The target is methionine--tRNA ligase from Bacteria candidate phyla, possibly a single domain of it.

Target sequence: MEFKPEITLKDFEKLDIRVATVLEASVVEGSDKLIRLVFDLGNGVKRQILTGMAKWYSPLDCIGKQTLILANLAPRKMMGLFSEGMLLSVGSDNNSKPILILLEDKVENGEEVH

Starting binder sequence: HPASPEQQAAEWAKINGPDGERQARLKDRFFDIQERAEAAKGNPSPELRAEIRELARQFGEIPGQPMFLRELEKLLQ

This is the structural model for those sequences.
């Protein structure tokens, strides 16, 4: 097991990791790998994020789950759709099921991870 | 196949409320401008710089999407 190089607290503080709930989920037309998720970040803020989970998850498996997103990732365009953040998950490679990170207790959407 | 610009605008309208089509067009312009600025290798023309500033101004009016504004500001540095 190899750890990543050391960072400072200042480096960690650059990451905007937030609690968010999946409001909508759908397949991505033309892709058998992407799921489109719409997250509620609270205070009327919503984010569309595309994630490579379709091999293991249906859209219905995702709706209502409260999880963690990286909210300050540079936006990307994928399959003609915008992806405005990144869903955090646990997995070893692209051929392994990504395991969702769920919260022990419900918290308000938009809460920051420290 | 990739989603058409019309399909993309419809999807953004669903998540961005009554201003969704305008926001979708601004996001399309963002990626076009980003590509053009990258092709300029850090020396965008005065005309392209003016386009970047105007788009940044418009994104400043959109709540909850600060990463687009931040990326545009980087292109002007």

All structures and outcomes here are computed predictions, and none has been checked by experiment.

The first design changes binder histidine 1 to arginine and phenylalanine 68 to tyrosine. His1 only grazes the target, while Phe68 rests against the target's Pro75 and Glu84. The modelled interaction gets much stronger, and this design becomes the parent. Arg1 stays peripheral, whereas Tyr68 keeps both contacts and adds a hydrogen bond to Glu84. That bond is the likelier explanation, though the edits are not tested separately.

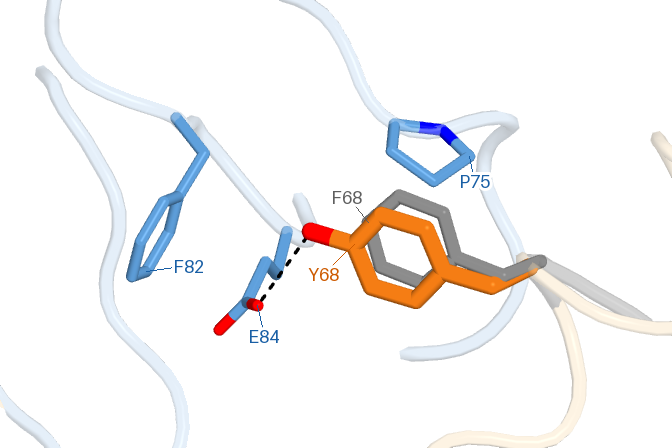
Phenylalanine 68 to tyrosine beside target Pro75, Phe82 and Glu84, with the old side chain gray, the new one orange and the target blue. Throughout, dashed lines are the polar contacts of just the one model drawn; the text follows the consensus of the predictions, so the two can differ.

Next, binder tyrosine 68 to asparagine replaces that hydrogen-bonding ring. The predicted effect is negative. Asn68 hardly reaches the target's Pro75 and Glu84, suggesting that a polar group needs a larger side chain to be useful here.

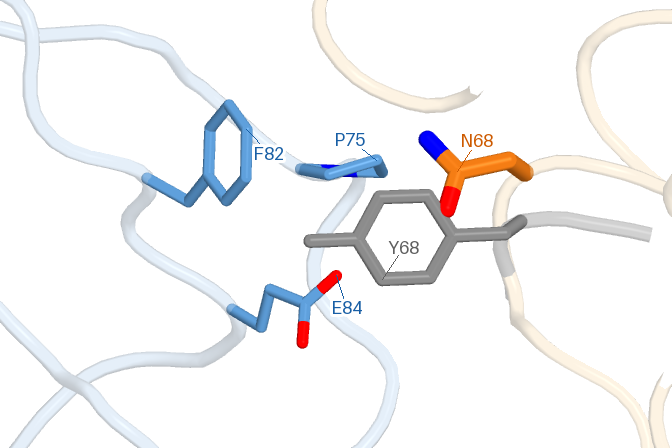
Tyrosine 68 to asparagine, with target Pro75, Phe82 and Glu84.

Binder Lys27 lies against the target's Phe82 and forms a salt bridge with Glu84. With lysine 27 to tryptophan, the design is predicted to bind far more weakly. The ring touches both residues and hydrogen-bonds to Glu84, but the lost charge pairing probably matters more. Binder Ala3 and Gln8 also lose hydrogen bonds to the target backbone.

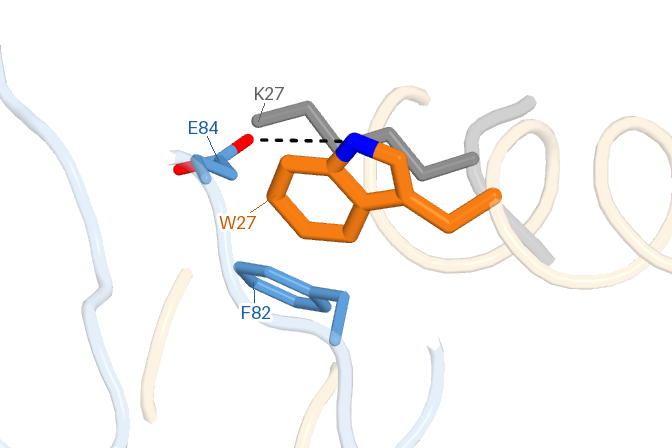
Lysine 27 to tryptophan, with target Phe82 and Glu84.

Another design pairs binder proline 66 to tyrosine with tyrosine 68 to phenylalanine. Pro66 just brushes the target's Arg47, and Tyr68 holds its bond to Glu84. The modelled interaction gets much weaker. Tyr66 reaches the target's Asp16 and Asn72, but Phe68 cannot make the Glu84 bond. Either edit could be responsible.

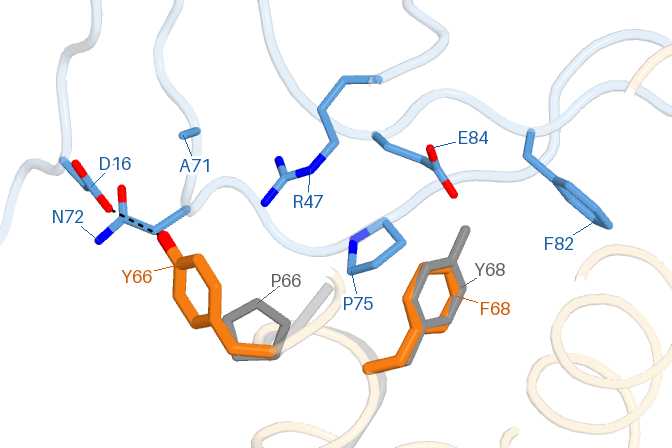
Proline 66 to tyrosine and tyrosine 68 to phenylalanine, with target Asp16, Arg47, Asn72, Pro75 and Glu84.

Binder phenylalanine 31 to methionine alters a residue nestled among the target's Pro75, Arg76, Lys77 and Phe82. The predicted effect is strongly negative. Met31 touches the same four residues, though binder Ala3 loses its backbone bond to target Met79. A flexible chain may fill this site less well than a flat, rigid ring.

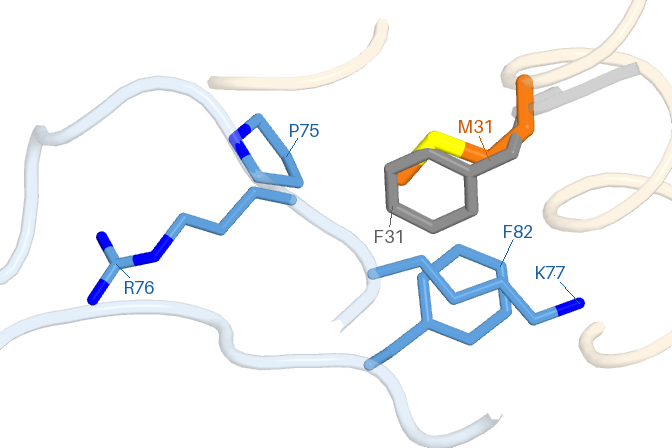
Phenylalanine 31 to methionine, with target Pro75, Arg76, Lys77 and Phe82.

Binder Gln8 hydrogen-bonds to the backbone of the target's Gly80 and touches Leu81 and Phe82. Changing glutamine 8 to tyrosine makes the modelled interaction weaker. Tyr8 bonds to the target's Val27 backbone instead and meets Arg36 and Leu81, while binder Ala3 loses its bond to Met79. The ring seems too large for the position beside Gly80.

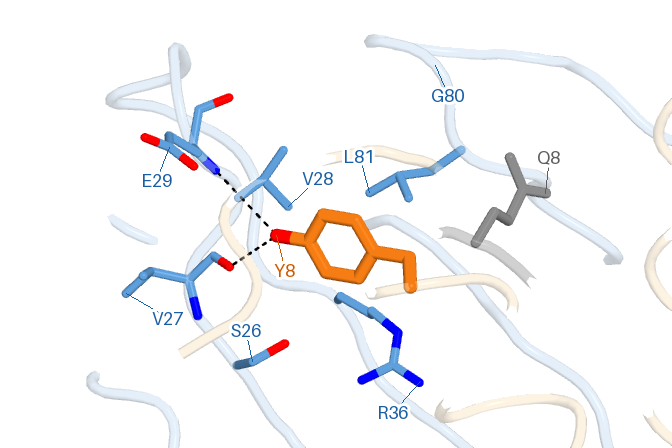
Glutamine 8 to tyrosine, with target Val27, Arg36, Gly80 and Leu81.

Binder lysine 27 to glutamine revisits the salt bridge to the target's Glu84. This design is predicted to bind much more weakly. Gln27 still touches Phe82 and hydrogen-bonds to Glu84. Two very different neutral replacements now point to the value of the positive charge.

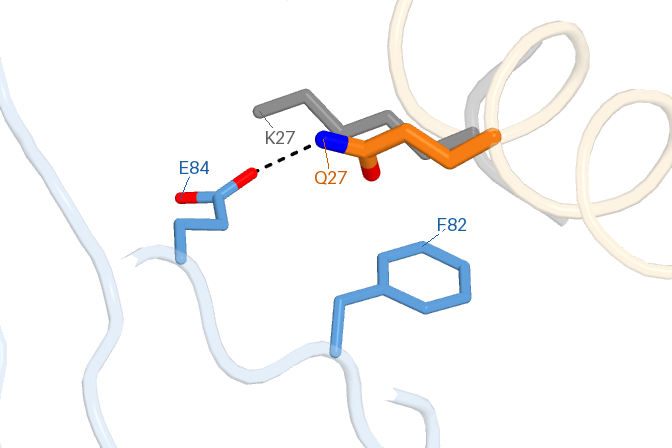
Lysine 27 to glutamine, with target Phe82 and Glu84.

Binder arginine 1 to histidine comes together with phenylalanine 31 to aspartate. Arg1 skims the target, while Phe31 occupies the site between its Pro75 and Phe82. The predicted effect is again strongly negative. His1 makes no lasting contact, and Asp31 gains a salt bridge to target Lys77 but leaves Pro75 and Arg76. Given the methionine result, losing the ring is the likelier cause.

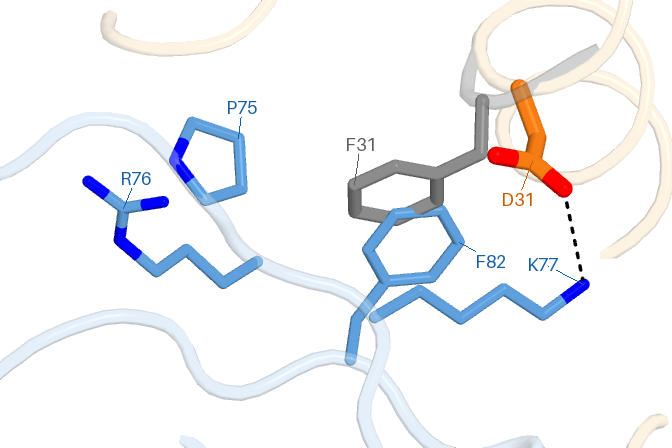
Phenylalanine 31 to aspartate, with target Pro75, Arg76, Lys77 and Phe82.

Binder glutamine 8 to asparagine shortens the side chain that bonds to the target's Gly80 and touches Leu81 and Phe82. The modelled interaction gets stronger, making this the new parent. Asn8 keeps the Gly80 bond and the Phe82 contact, and binder Ala3, Glu11 and Ala24 gain contacts. The shorter amide may let the binder settle closer.

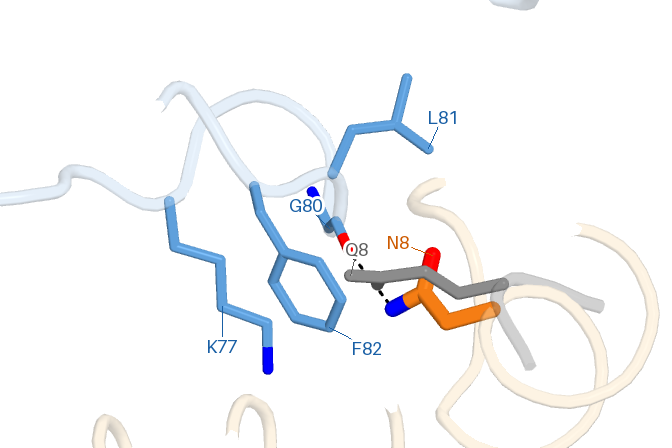
Glutamine 8 to asparagine, with target Gly80, Leu81 and Phe82.

The next edits are binder asparagine 16 to tyrosine and methionine 67 to asparagine. Asn16 grazes the target's Gly44 and Lys46, and Met67 lies against Arg47, Pro75 and Glu84. Together they are predicted to weaken binding. Tyr16 engages Lys46, while Asn67 bonds to the target backbone at Ala71 and Leu73 but leaves Arg47 and Glu84. Those bonds may not repay the lost packing, although neither edit is isolated.

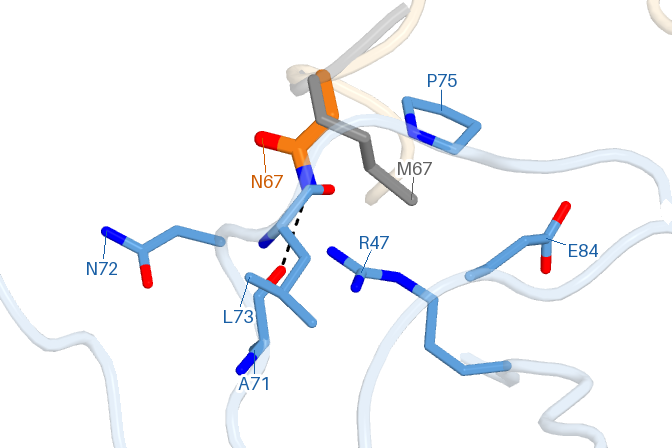
Methionine 67 to asparagine, with target Arg47, Ala71, Leu73, Pro75 and Glu84.

Binder tryptophan 12 to tyrosine is combined with asparagine 16 to arginine. Trp12 leans on the target's Lys46 and Gln48, with Asn16 at the fringe. The modelled interaction gets far weaker. Arg16 scarcely meets Lys46, and Tyr12 moves over to the target's Ser26, Val27, Arg36 and Leu81. Binder Pro2 and Ala3 lose hold of target Met79, suggesting a shifted pose that either edit might cause.

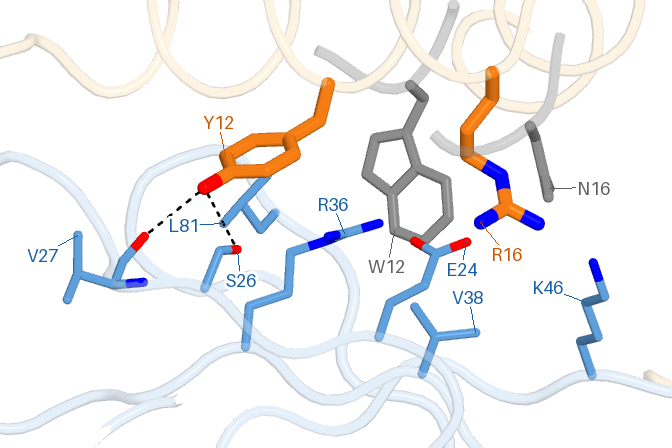
Tryptophan 12 to tyrosine and asparagine 16 to arginine, with the old binder laid onto the new pose near target Ser26, Val27, Arg36, Lys46 and Leu81.

Binder tryptophan 12 to arginine, on its own, also replaces the ring beside the target's Lys46 and Gln48. The predicted effect is large and negative. Arg12 ends up at target Gly80, Leu81 and Phe82, close to the like-charged Lys77, and Pro2 and Ala3 again lose Met79. Tryptophan probably helps keep the first helix in position.

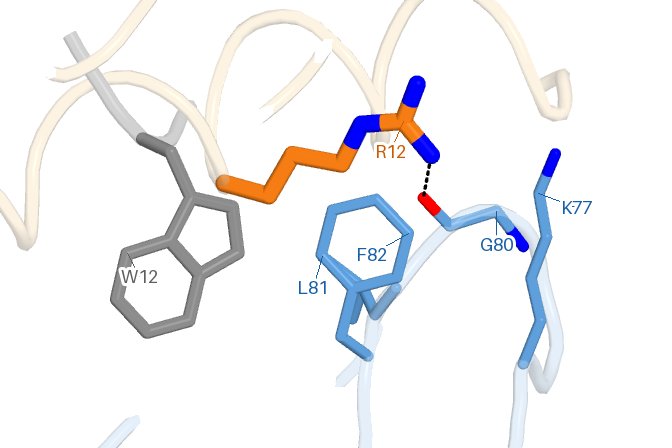
Tryptophan 12 to arginine, with the old binder laid onto the new pose near target Lys77, Gly80, Leu81 and Phe82.

Binder Gln65 hydrogen-bonds to the backbone of the target's Lys46. After glutamine 65 to arginine, the design is predicted to bind far more weakly. Arg65 keeps that bond and adds a salt bridge to target Glu84, but it sits near Arg47, where repulsion may outweigh the gain.

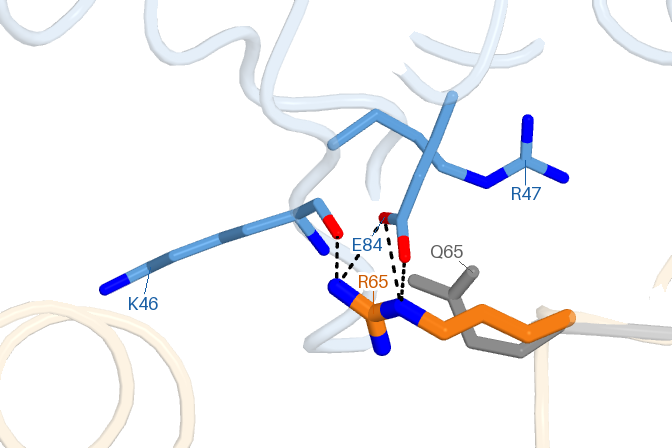
Glutamine 65 to arginine, with target Lys46, Arg47 and Glu84.

Binder aspartate 28 to tyrosine changes a residue that pairs with the target's Lys77 and touches Phe82. The modelled interaction gets weaker. Tyr28 contacts Leu81 and Phe82, which apparently cannot make up for losing the salt bridge and the hold of binder Pro2 and Ala3 on Met79.

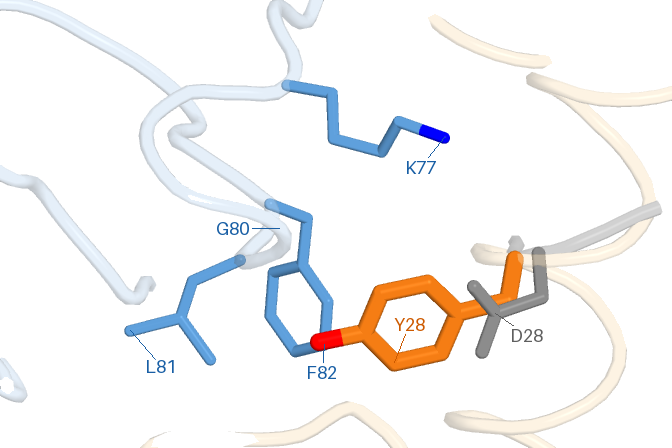
Aspartate 28 to tyrosine, with target Lys77, Leu81 and Phe82.

Binder Glu11 forms a salt bridge with the target's Arg36 and lies near its Glu24. With glutamate 11 to phenylalanine, the design is predicted to bind more tightly and becomes the parent. Phe11 sits against Arg36 and Val38, and binder Trp12 now reaches Val38 too. Covering this nonpolar spot and removing the repulsion from Glu24 plausibly outweigh the salt bridge.

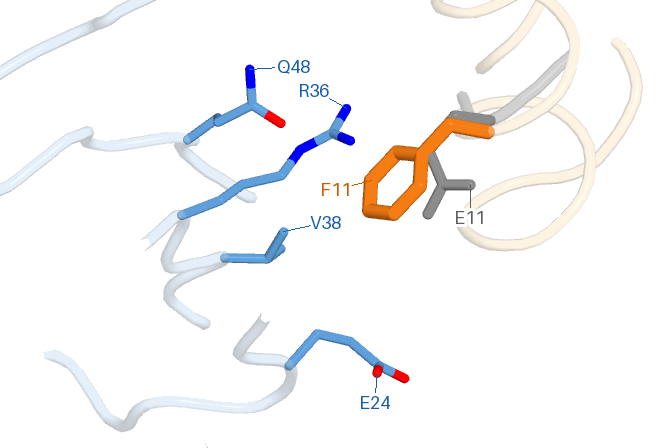
Glutamate 11 to phenylalanine, with target Glu24, Arg36 and Val38.

Binder phenylalanine 11 to asparagine accompanies glycine 64 to tryptophan. Phe11 covers the target's Arg36 and Val38, and the Gly64 backbone bonds to Arg47. The predicted effect is strongly negative. Trp64 keeps its backbone bond and touches target Val45, while Asn11 merely brushes Leu81. The lost ring could explain this, but so could strain from replacing a loop glycine.

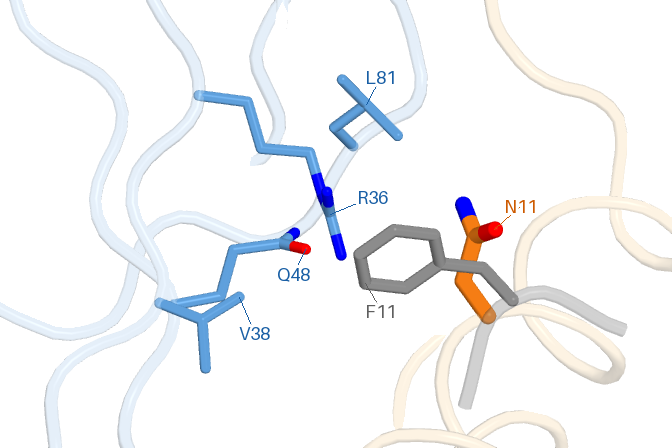
Phenylalanine 11 to asparagine, with target Arg36, Val38 and Leu81.

Binder alanine 3 to glutamate edits a loop residue that bonds backbone to backbone with the target's Met79 and touches Gly80 and Leu81. The modelled interaction is essentially unchanged, and the parent stays. Glu3 makes the same contacts, probably because they rely mostly on the main chain.

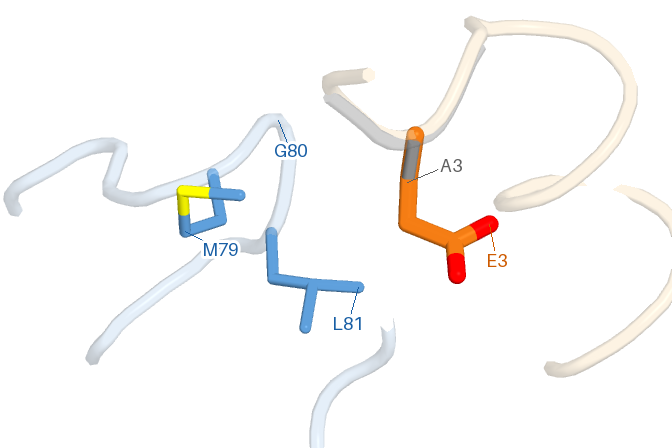
Alanine 3 to glutamate, with target Met79, Gly80 and Leu81.

The best design overall carries Arg1, Asn8, Phe11 and Tyr68, and is predicted to bind far more tightly than the starting binder.

Final sequence: RPASPEQNAAFWAKINGPDGERQARLKDRFFDIQERAEAAKGNPSPELRAEIRELARQFGEIPGQPMYLRELEKLLQ

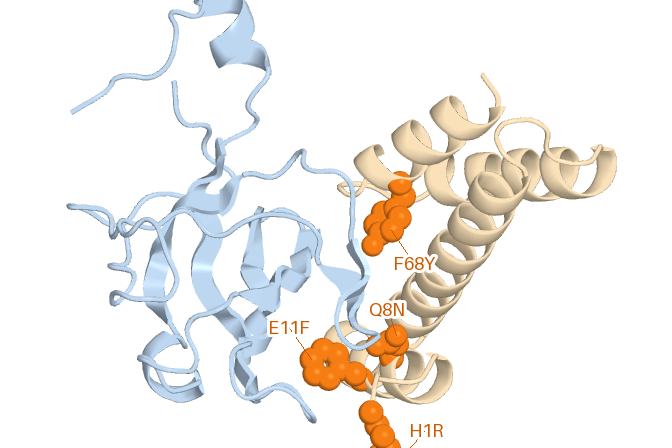
The final complex, with the target pale blue, the binder pale orange and side chains that differ from the start as orange spheres.

Against this target, the predictions favor aromatic rings at several binder positions: Phe31 between the target's Pro75 and Phe82, Phe11 over Arg36 and Val38, Trp12 by Lys46 and Gln48, and Tyr68 reaching Pro75 and Glu84. They favor a positive charge at binder position 27 for target Glu84, a negative one at 28 for Lys77, and a short amide at 8 for the Gly80 backbone. Binder position 3 accepts alanine or glutamate, and many designs with weaker predicted binding lose its backbone bond to target Met79.

The predictions argue against bulk at binder position 8, neutral residues at 27, and arginine at 12 or 65, where it lands near the target's own positive charges. A new hydrogen bond or salt bridge is seldom favored when it costs a well-seated ring.